Researcher: The target is rat cystatin-12: KFIEIDKNEEEFAMSMEHVLFHFNENQNDDFAYKFLRVRRSLRKKYTQKYLVDLEMGRTLCGKYDEDIDNCPLQEGPGEKKVRCTYIVETRVWVTEFTILNSTCVQT

The starting antibody Fv is: VH: QVQLVQSGAEVKKPGASVKVSCKASGYTSTNYEINWVRQAPGQGLEWMGWIYLNFGVTDYAQKVQGRVTMTADTSTSTAYMDLRSLRSDDTAVYYCARTPFTVYGPGMDVWGQGTTVTVSS VL: DIVMTQTPLSLSVTPGQPASISCKSSQSVVEYYGVNALYWYLQKPGQPPQLLIYEASNRYSGVPDRFSGSGSGTDFTLKISRVEAEDVGIYYCMQDLNGRITFGQGTKVEIK

Predicted complex (target, then binder):
Amino acid sequence: KFIEIDKNEEEFAMSMEHVLFHFNENQNDDFAYKFLRVRRSLRKKYTQKYLVDLEMGRTLCGKYDEDIDNCPLQEGPGEKKVRCTYIVETRVWVTEFTILNSTCVQT
Amino acid sequence: QVQLVQSGAEVKKPGASVKVSCKASGYTSTNYEINWVRQAPGQGLEWMGWIYLNFGVTDYAQKVQGRVTMTADTSTSTAYMDLRSLRSDDTAVYYCARTPFTVYGPGMDVWGQGTTVTVSS
Amino acid sequence: DIVMTQTPLSLSVTPGQPASISCKSSQSVVEYYGVNALYWYLQKPGQPPQLLIYEASNRYSGVPDRFSGSGSGTDFTLKISRVEAEDVGIYYCMQDLNGRITFGQGTKVEIK
């Protein structure tokens, strides 16, 4: 059973950063995506399993560039946005993240 | 064309349970959420909870927490809402409504026809 | 929970005249990129609710252009430029900022 949590909780924030990194590593696009919006921030009661439902947008930077967060989004013909829901098990004390399930859609 | 078809009206006694079904048709994907919203006679809309079909993940309104279970069978594209320990103030029309999993989407855009549940002694 | 407060609760309108409904939230329903998680629904007599406006100002498919939504943050307005007989029913605002949905109390619109 998942319950709503504050998206600014440390464990959720780290989970969010991990899934963004995972998305950029595994997608075929040469451009990096950055965080746009948290749609849902949930944790499975009595566990370290998080549901991360977020939107990401394609930037002008490559996915191996540093400081992607400050990179402008592509607009107009290059605009591309993705919404993903991840189930992530997060063990902050060992900096370990396991993506248990994911579903993504794009514009 | 996307439709949600709900099970028929129910008459129950206090303390009983009711299970309402909501079958989706016209969809090519199970990538959506089903919200359950009820409306007591002469009253406004009250959100009860939602289920995301792909993961079976749920969240429930505080007022019904502990008494409600929402499930889904993705093989039949059917969502279920099971409300237990019924009280007379649970008398309402129960709606299911779909929220598509999209970037910048319309919210609850498709609604079932409603299921009247009457709880009386 | 975010409380949604509608005013007025009842509105009686001469056909062809404008109508305006206010919805206020107890806290901001704006997401990081300026998207308002605010929705308007119409429930006609004997029918399930139907979506009119999503994300504060976008008309849903098939909704006549006499309906418009505006506002941001905590203060939102639905306007009907010329009320028609088919517009009677109860209007609800709704927020879905974090997936825990709440509705306003509803505004009943009827024709004089």

How does it sit?

Modeller: The structures and binding outcomes here are all predictions, with no measurements behind them. Numbering runs sequentially along each chain, not by an antibody scheme.

The Fv lies across the target's strands. In heavy-chain CDR3, Phe101 and Val103 cover target Lys81 through Thr85, while CDR2 sets aromatic rings against target Arg40, Thr85 and Ile87. Heavy-chain Glu33 forms salt bridges with target Arg40 and Arg83. Light-chain CDR1 meets target Leu36 and Arg37, and light-chain CDR3 reaches target Glu4. This design is the current lead.

Researcher: What's the verdict on heavy-chain Ser29 to Asp with heavy-chain Thr102 to Glu?

Modeller: Ser29 has no lasting contact, and Thr102 makes a backbone hydrogen bond with target Arg83. The prediction is unfavourable, with weaker binding. No reliable pose emerges to show why.

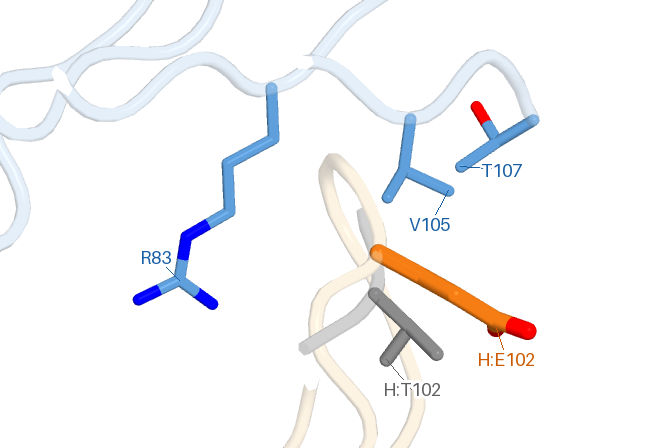
Heavy-chain Thr102 to Glu, old side chain gray and new orange, with target Arg83, Val105 and Thr107 in blue. In every panel, a dashed line is a polar contact in that particular model; the description keeps to bonds found in a majority of the models.

Researcher: Tell me whether heavy-chain Phe101 to Trp with light-chain Tyr33 to Leu binds better or worse than the current lead.

Modeller: Phe101 rests on target Arg83, Cys84, Thr85 and Val105, and Tyr33 on target Leu36. Predicted binding is worse. The placement is uncertain, though tryptophan may be too bulky, or leucine too short.

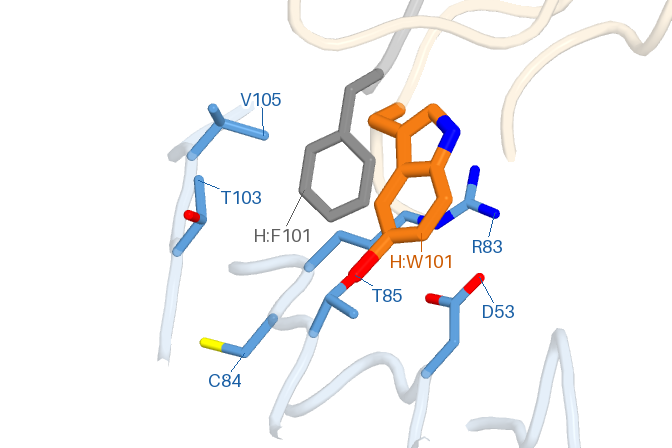
Heavy-chain Phe101 to Trp, with target Arg83, Cys84, Thr85 and Val105.

Researcher: What's the likely effect of heavy-chain Tyr52 to Asn with light-chain Glu31 to Trp?

Modeller: Tyr52 touches target Thr85, and Glu31 lies against target Arg37. Likely no real change in predicted binding. The new contacts can't be trusted, and the current lead stays.

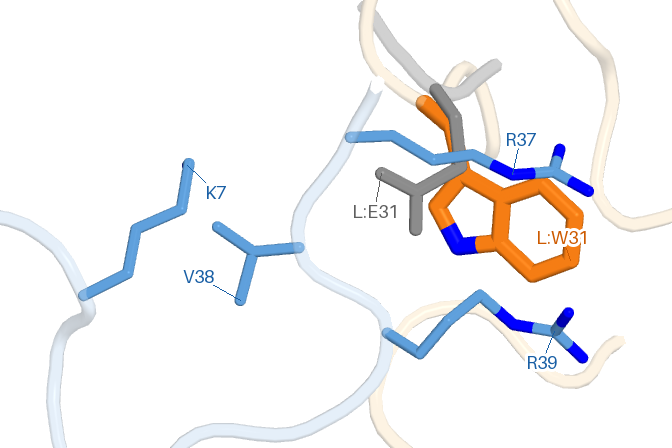
Light-chain Glu31 to Trp, with target Lys7, Arg37 and Arg39.

Researcher: I need a binder at least as good as the current lead. Do heavy-chain Phe101 to Gln and Val103 to Phe together clear that bar?

Modeller: Phe101 covers the patch around target Cys84, while Val103 meets target Glu55, Lys81, Val82, Arg83 and Thr107. No, the pair is predicted to fall short. Without a dependable structure, I can only suspect lost ring packing at 101 or a poor fit at 103.

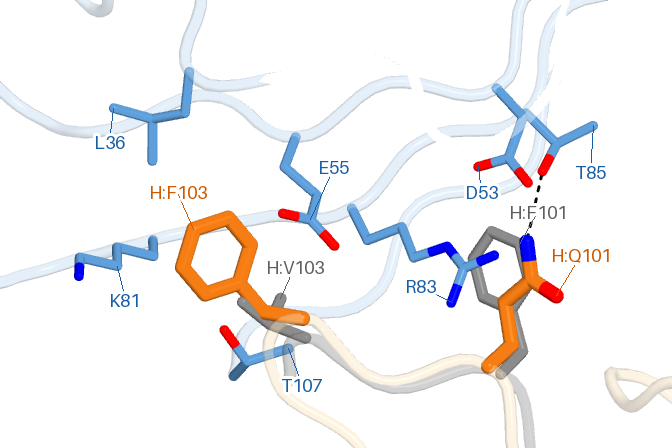
Heavy-chain Phe101 to Gln and Val103 to Phe, with target Glu55, Lys81, Arg83 and Thr85.

Researcher: Does heavy-chain Pro100 to Gln with light-chain Tyr33 to Phe compromise recognition?

Modeller: Pro100 only grazes target Arg83, and Tyr33 leans on target Leu36. Yes, modelled recognition is compromised. The pose is unresolved, but losing proline could loosen the heavy-chain loop.

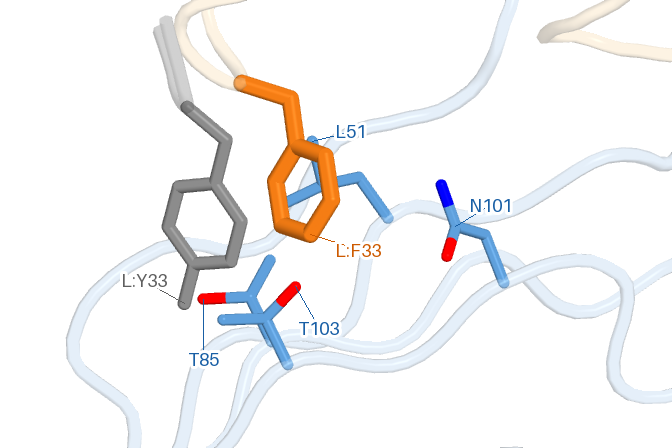
Light-chain Tyr33 to Phe, old binder overlaid on the new pose, with target Leu51, Thr85 and Asn101.

Researcher: Would heavy-chain Val57 to Ile with light-chain Glu31 to Arg be preferred over the current lead?

Modeller: Val57 sits against target Phe2 and Leu51, and Glu31 against target Arg37. No, the current lead is expected to bind better. Repulsion between the new arginine and Arg37 is plausible, though no firm pose confirms it.

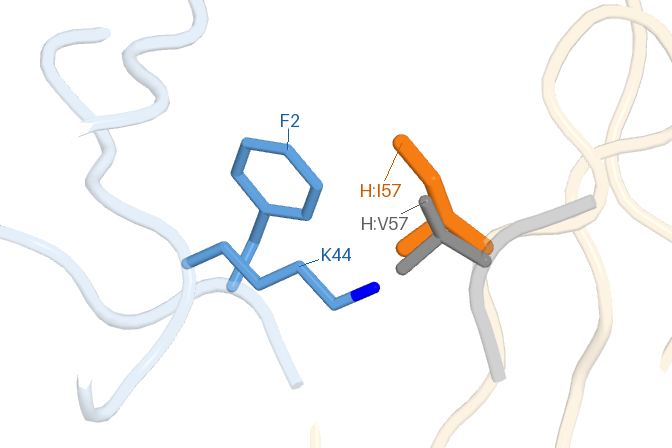
Heavy-chain Val57 to Ile, old binder overlaid on the new pose, with target Phe2 and Lys44.

Researcher: What's the verdict on heavy-chain Val103 to Ser with light-chain Val35 to Trp?

Modeller: Val103 occupies the patch around target Val82, and Val35 touches target Arg37. Unfavourable, with weaker computed binding. Serine may give up useful nonpolar contact, but the geometry is too uncertain to tell.

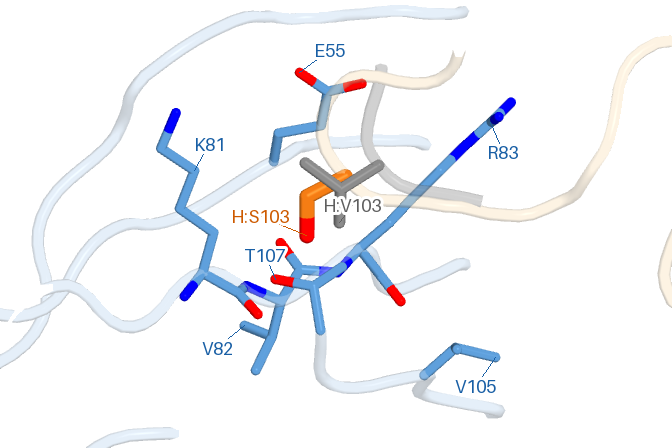
Heavy-chain Val103 to Ser, with target Lys81, Val82 and Arg83.

Researcher: Is binding better or worse with light-chain Glu31 to Asp and Val35 to Tyr?

Modeller: Both original residues contact target Arg37. Neither; predicted binding looks about equal, so the current lead stays. Asp31 adds a salt bridge to Arg37, and Tyr35 hydrogen-bonds to target Lys81. Heavy-chain CDR2 loses some packing on target Leu42, Thr85 and Ser102, which may cancel those gains.

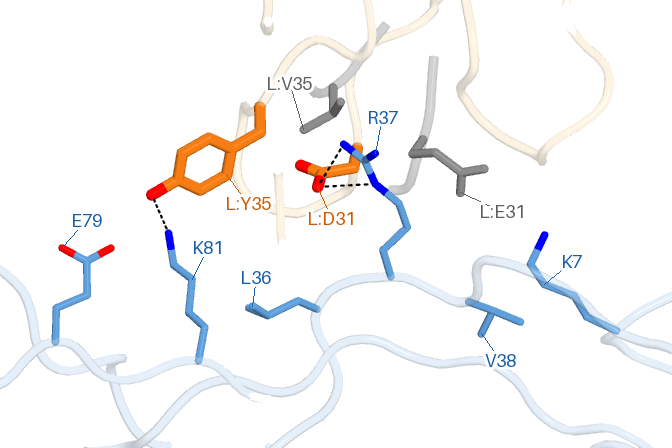
Light-chain Glu31 to Asp and Val35 to Tyr, with target Arg37 and Lys81.

Researcher: What's the likely effect of heavy-chain Tyr52 to Phe and Val103 to Pro?

Modeller: Tyr52 meets target Thr85, and Val103 spans target Glu55, Lys81 through Arg83, and Thr107. A large gain in binding is predicted, making this the current lead.

Phe52 keeps Thr85 and adds target Thr103, to which heavy-chain Asn31 now hydrogen-bonds. Pro103 trades Glu55 for target Val105 and Gln106. Proline may stiffen the loop, and dropping the hydroxyl may let the ring settle closer, but their contributions can't be separated.

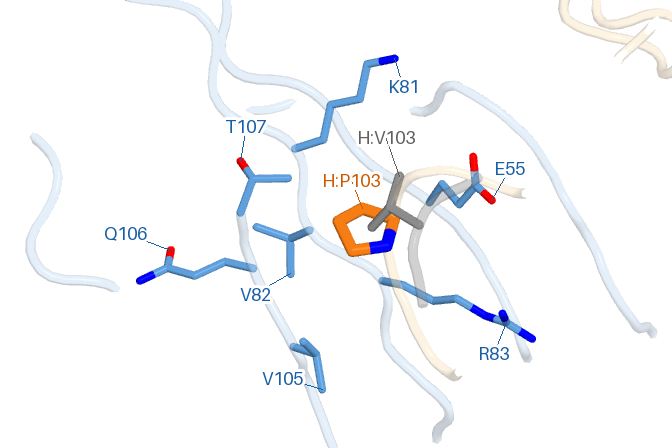
Heavy-chain Val103 to Pro, with target Lys81, Arg83, Val105 and Gln106.

Researcher: Do heavy-chain Glu33 to Tyr and Pro103 to Tyr at least match that lead?

Modeller: Glu33 pairs with target Arg40 and Arg83 but lies near the like-charged target Asp53. Pro103 covers the stretches around target Val82 and Gln106. Yes, the variant matches it in prediction, without replacing it.

Tyr33 lies against Arg40 and hydrogen-bonds to Asp53, while Tyr103 touches target Leu36, Glu55, Lys81 and Thr107. Relieved repulsion may offset the lost salt bridges.

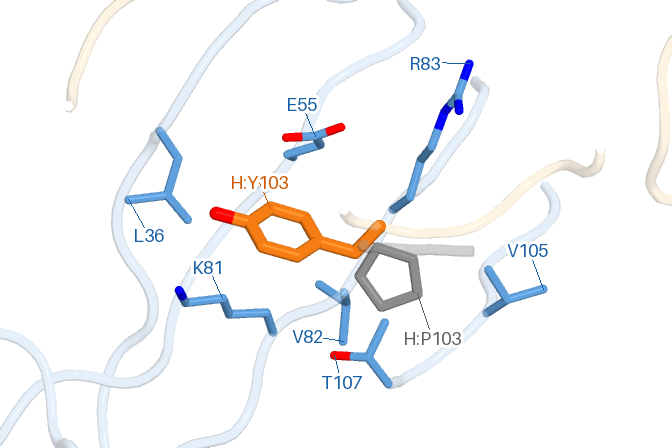
Heavy-chain Pro103 to Tyr, with target Leu36, Glu55, Lys81 and Thr107.

Researcher: Do heavy-chain Glu33 to Asp and Thr102 to Glu compromise recognition?

Modeller: Glu33 bridges those two target arginines beside Asp53, and Thr102 now just brushes target Glu55 and Arg83. No, predicted recognition improves greatly, and both mutations join the current lead.

Asp33 keeps only the Arg40 bridge but no longer crowds Asp53, so the shorter acid may ease repulsion. Glu102 makes only glancing contact with target Arg39, Glu55 and Arg83. Its charge may suit the arginines, though it also features in the first round's predicted loss.

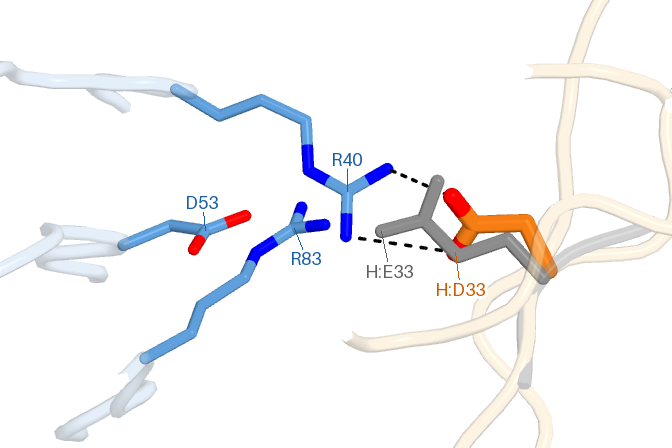
Heavy-chain Glu33 to Asp, with target Arg40, Asp53 and Arg83.

Researcher: Would a variant with heavy-chain Asp33 to Glu and Tyr104 to Arg be preferred?

Modeller: Asp33 pairs with target Arg40, and Tyr104 rests on target Lys81. No, the current lead is predicted to bind far better. Glu33 regains target Arg83 but again approaches target Asp53, and Arg104 puts positive charge beside Lys81. Either repulsion, or both, could explain the loss.

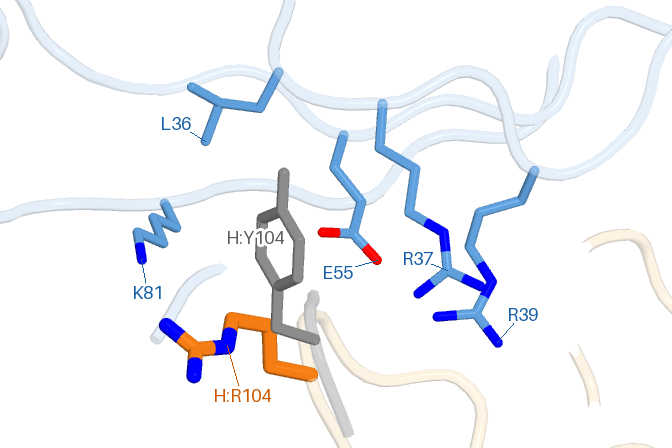
Heavy-chain Tyr104 to Arg, with target Arg37, Arg39, Glu55 and Lys81.

Researcher: What's the verdict on heavy-chain Phe55 to Gln with light-chain Tyr33 to Met?

Modeller: Phe55 covers target Thr85, Ile87 and Asn101 through Thr103, while Tyr33 touches target Leu36. Unfavourable, with much weaker predicted binding. Met33 reaches target Lys34, Leu36 and Leu73, but Gln55 scarcely meets Ile87 and Asn101, and heavy-chain Asn31 loses its hydrogen bond. The missing broad ring at 55 seems the likelier cause.

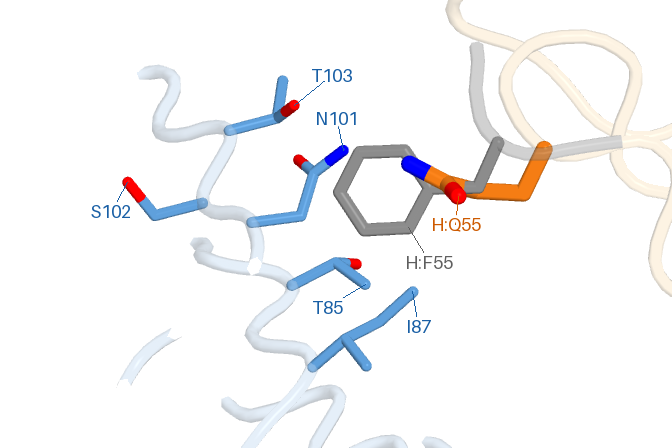
Heavy-chain Phe55 to Gln, with target Thr85, Ile87 and Asn101.

Researcher: Tell me whether heavy-chain Phe101 to Gln and Pro103 to Tyr leave binding better or worse.

Modeller: Phe101 lies over target Arg83 through Thr85, Thr103 and Val105, and Pro103 over target Lys81 through Arg83 and Thr107. Far worse, by prediction, with no trustworthy pose. Tyr103 is tolerated in an earlier pairing, so suspicion falls on Gln101, although the backgrounds differ.

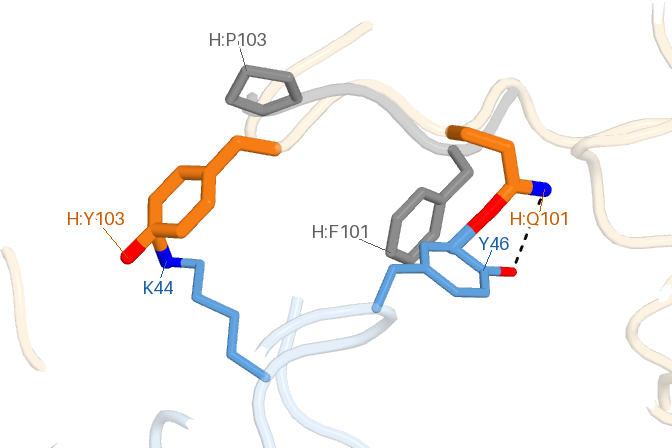
Heavy-chain Phe101 to Gln and Pro103 to Tyr, old binder overlaid on the new pose, with target Lys44 and Tyr46.

Researcher: What's the likely effect of heavy-chain Tyr104 to Val with light-chain Ala37 to Tyr?

Modeller: Tyr104 leans on target Lys81, and Ala37 hardly reaches target Arg37. Likely no real change in modelled binding, so neither is kept. Val104 makes little contact, while the new tyrosine hydrogen-bonds to target Arg37 and Glu55 and lies against target Arg39. One ring may compensate for the other.

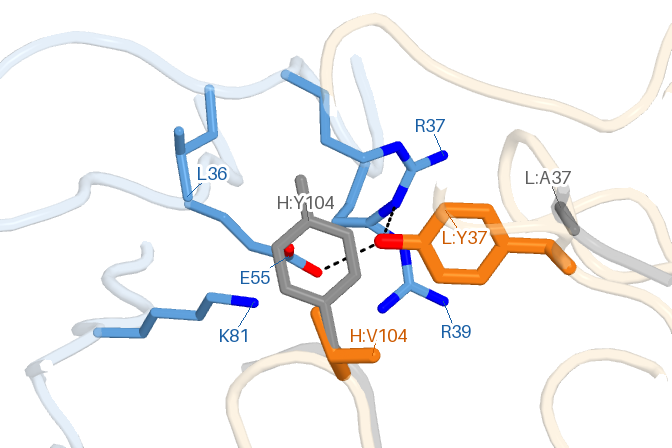
Heavy-chain Tyr104 to Val and light-chain Ala37 to Tyr, with target Arg37, Arg39, Glu55 and Lys81.

Researcher: Do light-chain Val29 to Leu and Tyr32 to Ser clear the bar set by the current lead?

Modeller: Val29 has no consistent target contact, and Tyr32 touches target Phe35. Yes, the pair is predicted to surpass it slightly, and both are carried forward. Leu29 still makes no stable contact, and Ser32 only skims target Phe35 and Leu36. Light-chain Leu97 gains a backbone hydrogen bond with target Arg37, perhaps through a small loop adjustment.

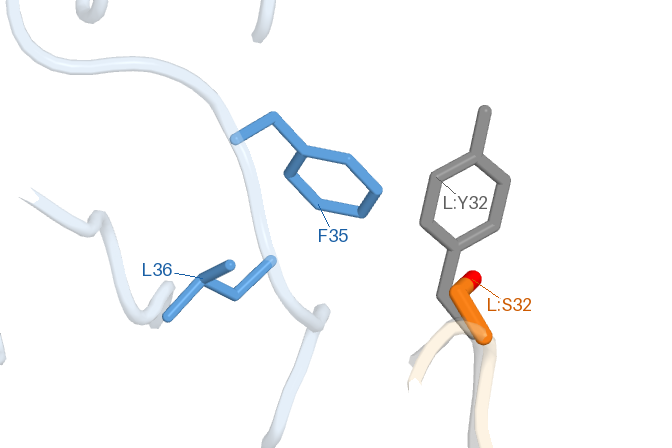
Light-chain Tyr32 to Ser, with target Phe35 and Leu36.

Researcher: Do heavy-chain Phe55 to Ser and Phe101 to Asn compromise recognition?

Modeller: The rings share target Thr85, with Phe55 extending to target Ile87 and Phe101 to target Val105. Yes, predicted recognition is severely compromised. No convincing pose emerges, but small polar side chains probably can't replace so much packing surface.

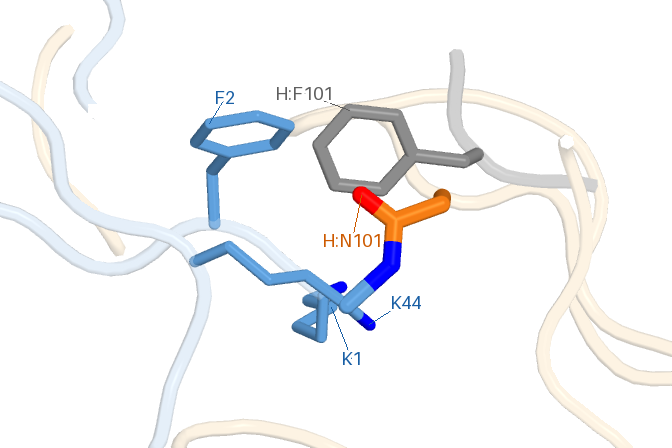
Heavy-chain Phe101 to Asn, old binder overlaid on the new pose, with target Lys1, Phe2 and Lys44.

Researcher: Which design comes out best?

Modeller: The one with heavy-chain Glu33 to Asp, Tyr52 to Phe, Thr102 to Glu and Val103 to Pro, plus light-chain Val29 to Leu and Tyr32 to Ser. Its interface is confidently modelled, and it is predicted to bind far better than the start.

Its sequence is: VH: QVQLVQSGAEVKKPGASVKVSCKASGYTSTNYDINWVRQAPGQGLEWMGWIFLNFGVTDYAQKVQGRVTMTADTSTSTAYMDLRSLRSDDTAVYYCARTPFEPYGPGMDVWGQGTTVTVSS VL: DIVMTQTPLSLSVTPGQPASISCKSSQSLVESYGVNALYWYLQKPGQPPQLLIYEASNRYSGVPDRFSGSGSGTDFTLKISRVEAEDVGIYYCMQDLNGRITFGQGTKVEIK

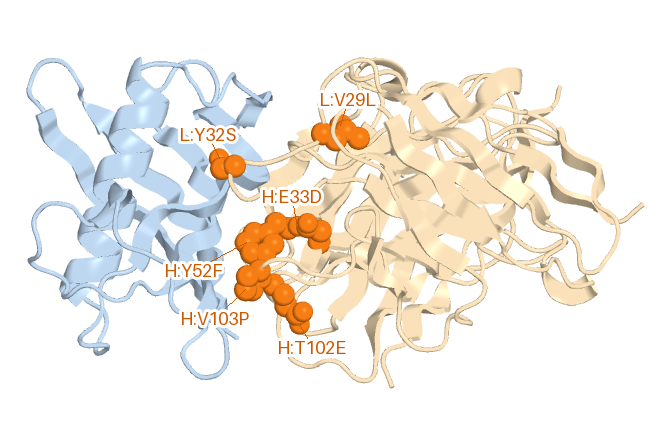
The final complex, target pale blue and binder pale orange, with side chains that differ from the start as orange spheres.

Researcher: What does this target want from a binder?

Modeller: The predictions favour nonpolar packing across its strands. Heavy-chain Phe52, Phe55 and Phe101 surround target Thr85, heavy-chain Trp50 covers target Arg40 and Leu42, and the compact heavy-chain Pro103 sits against target Lys81 through Arg83.

They also favour a short acid at heavy-chain 33, reaching target Arg40 while clearing Asp53, and an uncharged residue at heavy-chain 104 beside target Lys81. Heavy-chain Asn31 and Asn54 hydrogen-bond to target Thr103. On the light chain, Tyr33 covers target Leu36, Glu31 pairs with target Lys7, and CDR3 makes backbone hydrogen bonds with target Arg37.

The predictions argue against replacing heavy-chain Phe55, heavy-chain Phe101 or light-chain Tyr33, and against placing arginine near target Arg37 or Lys81. Because every round pairs two mutations, each single-position preference remains an inference.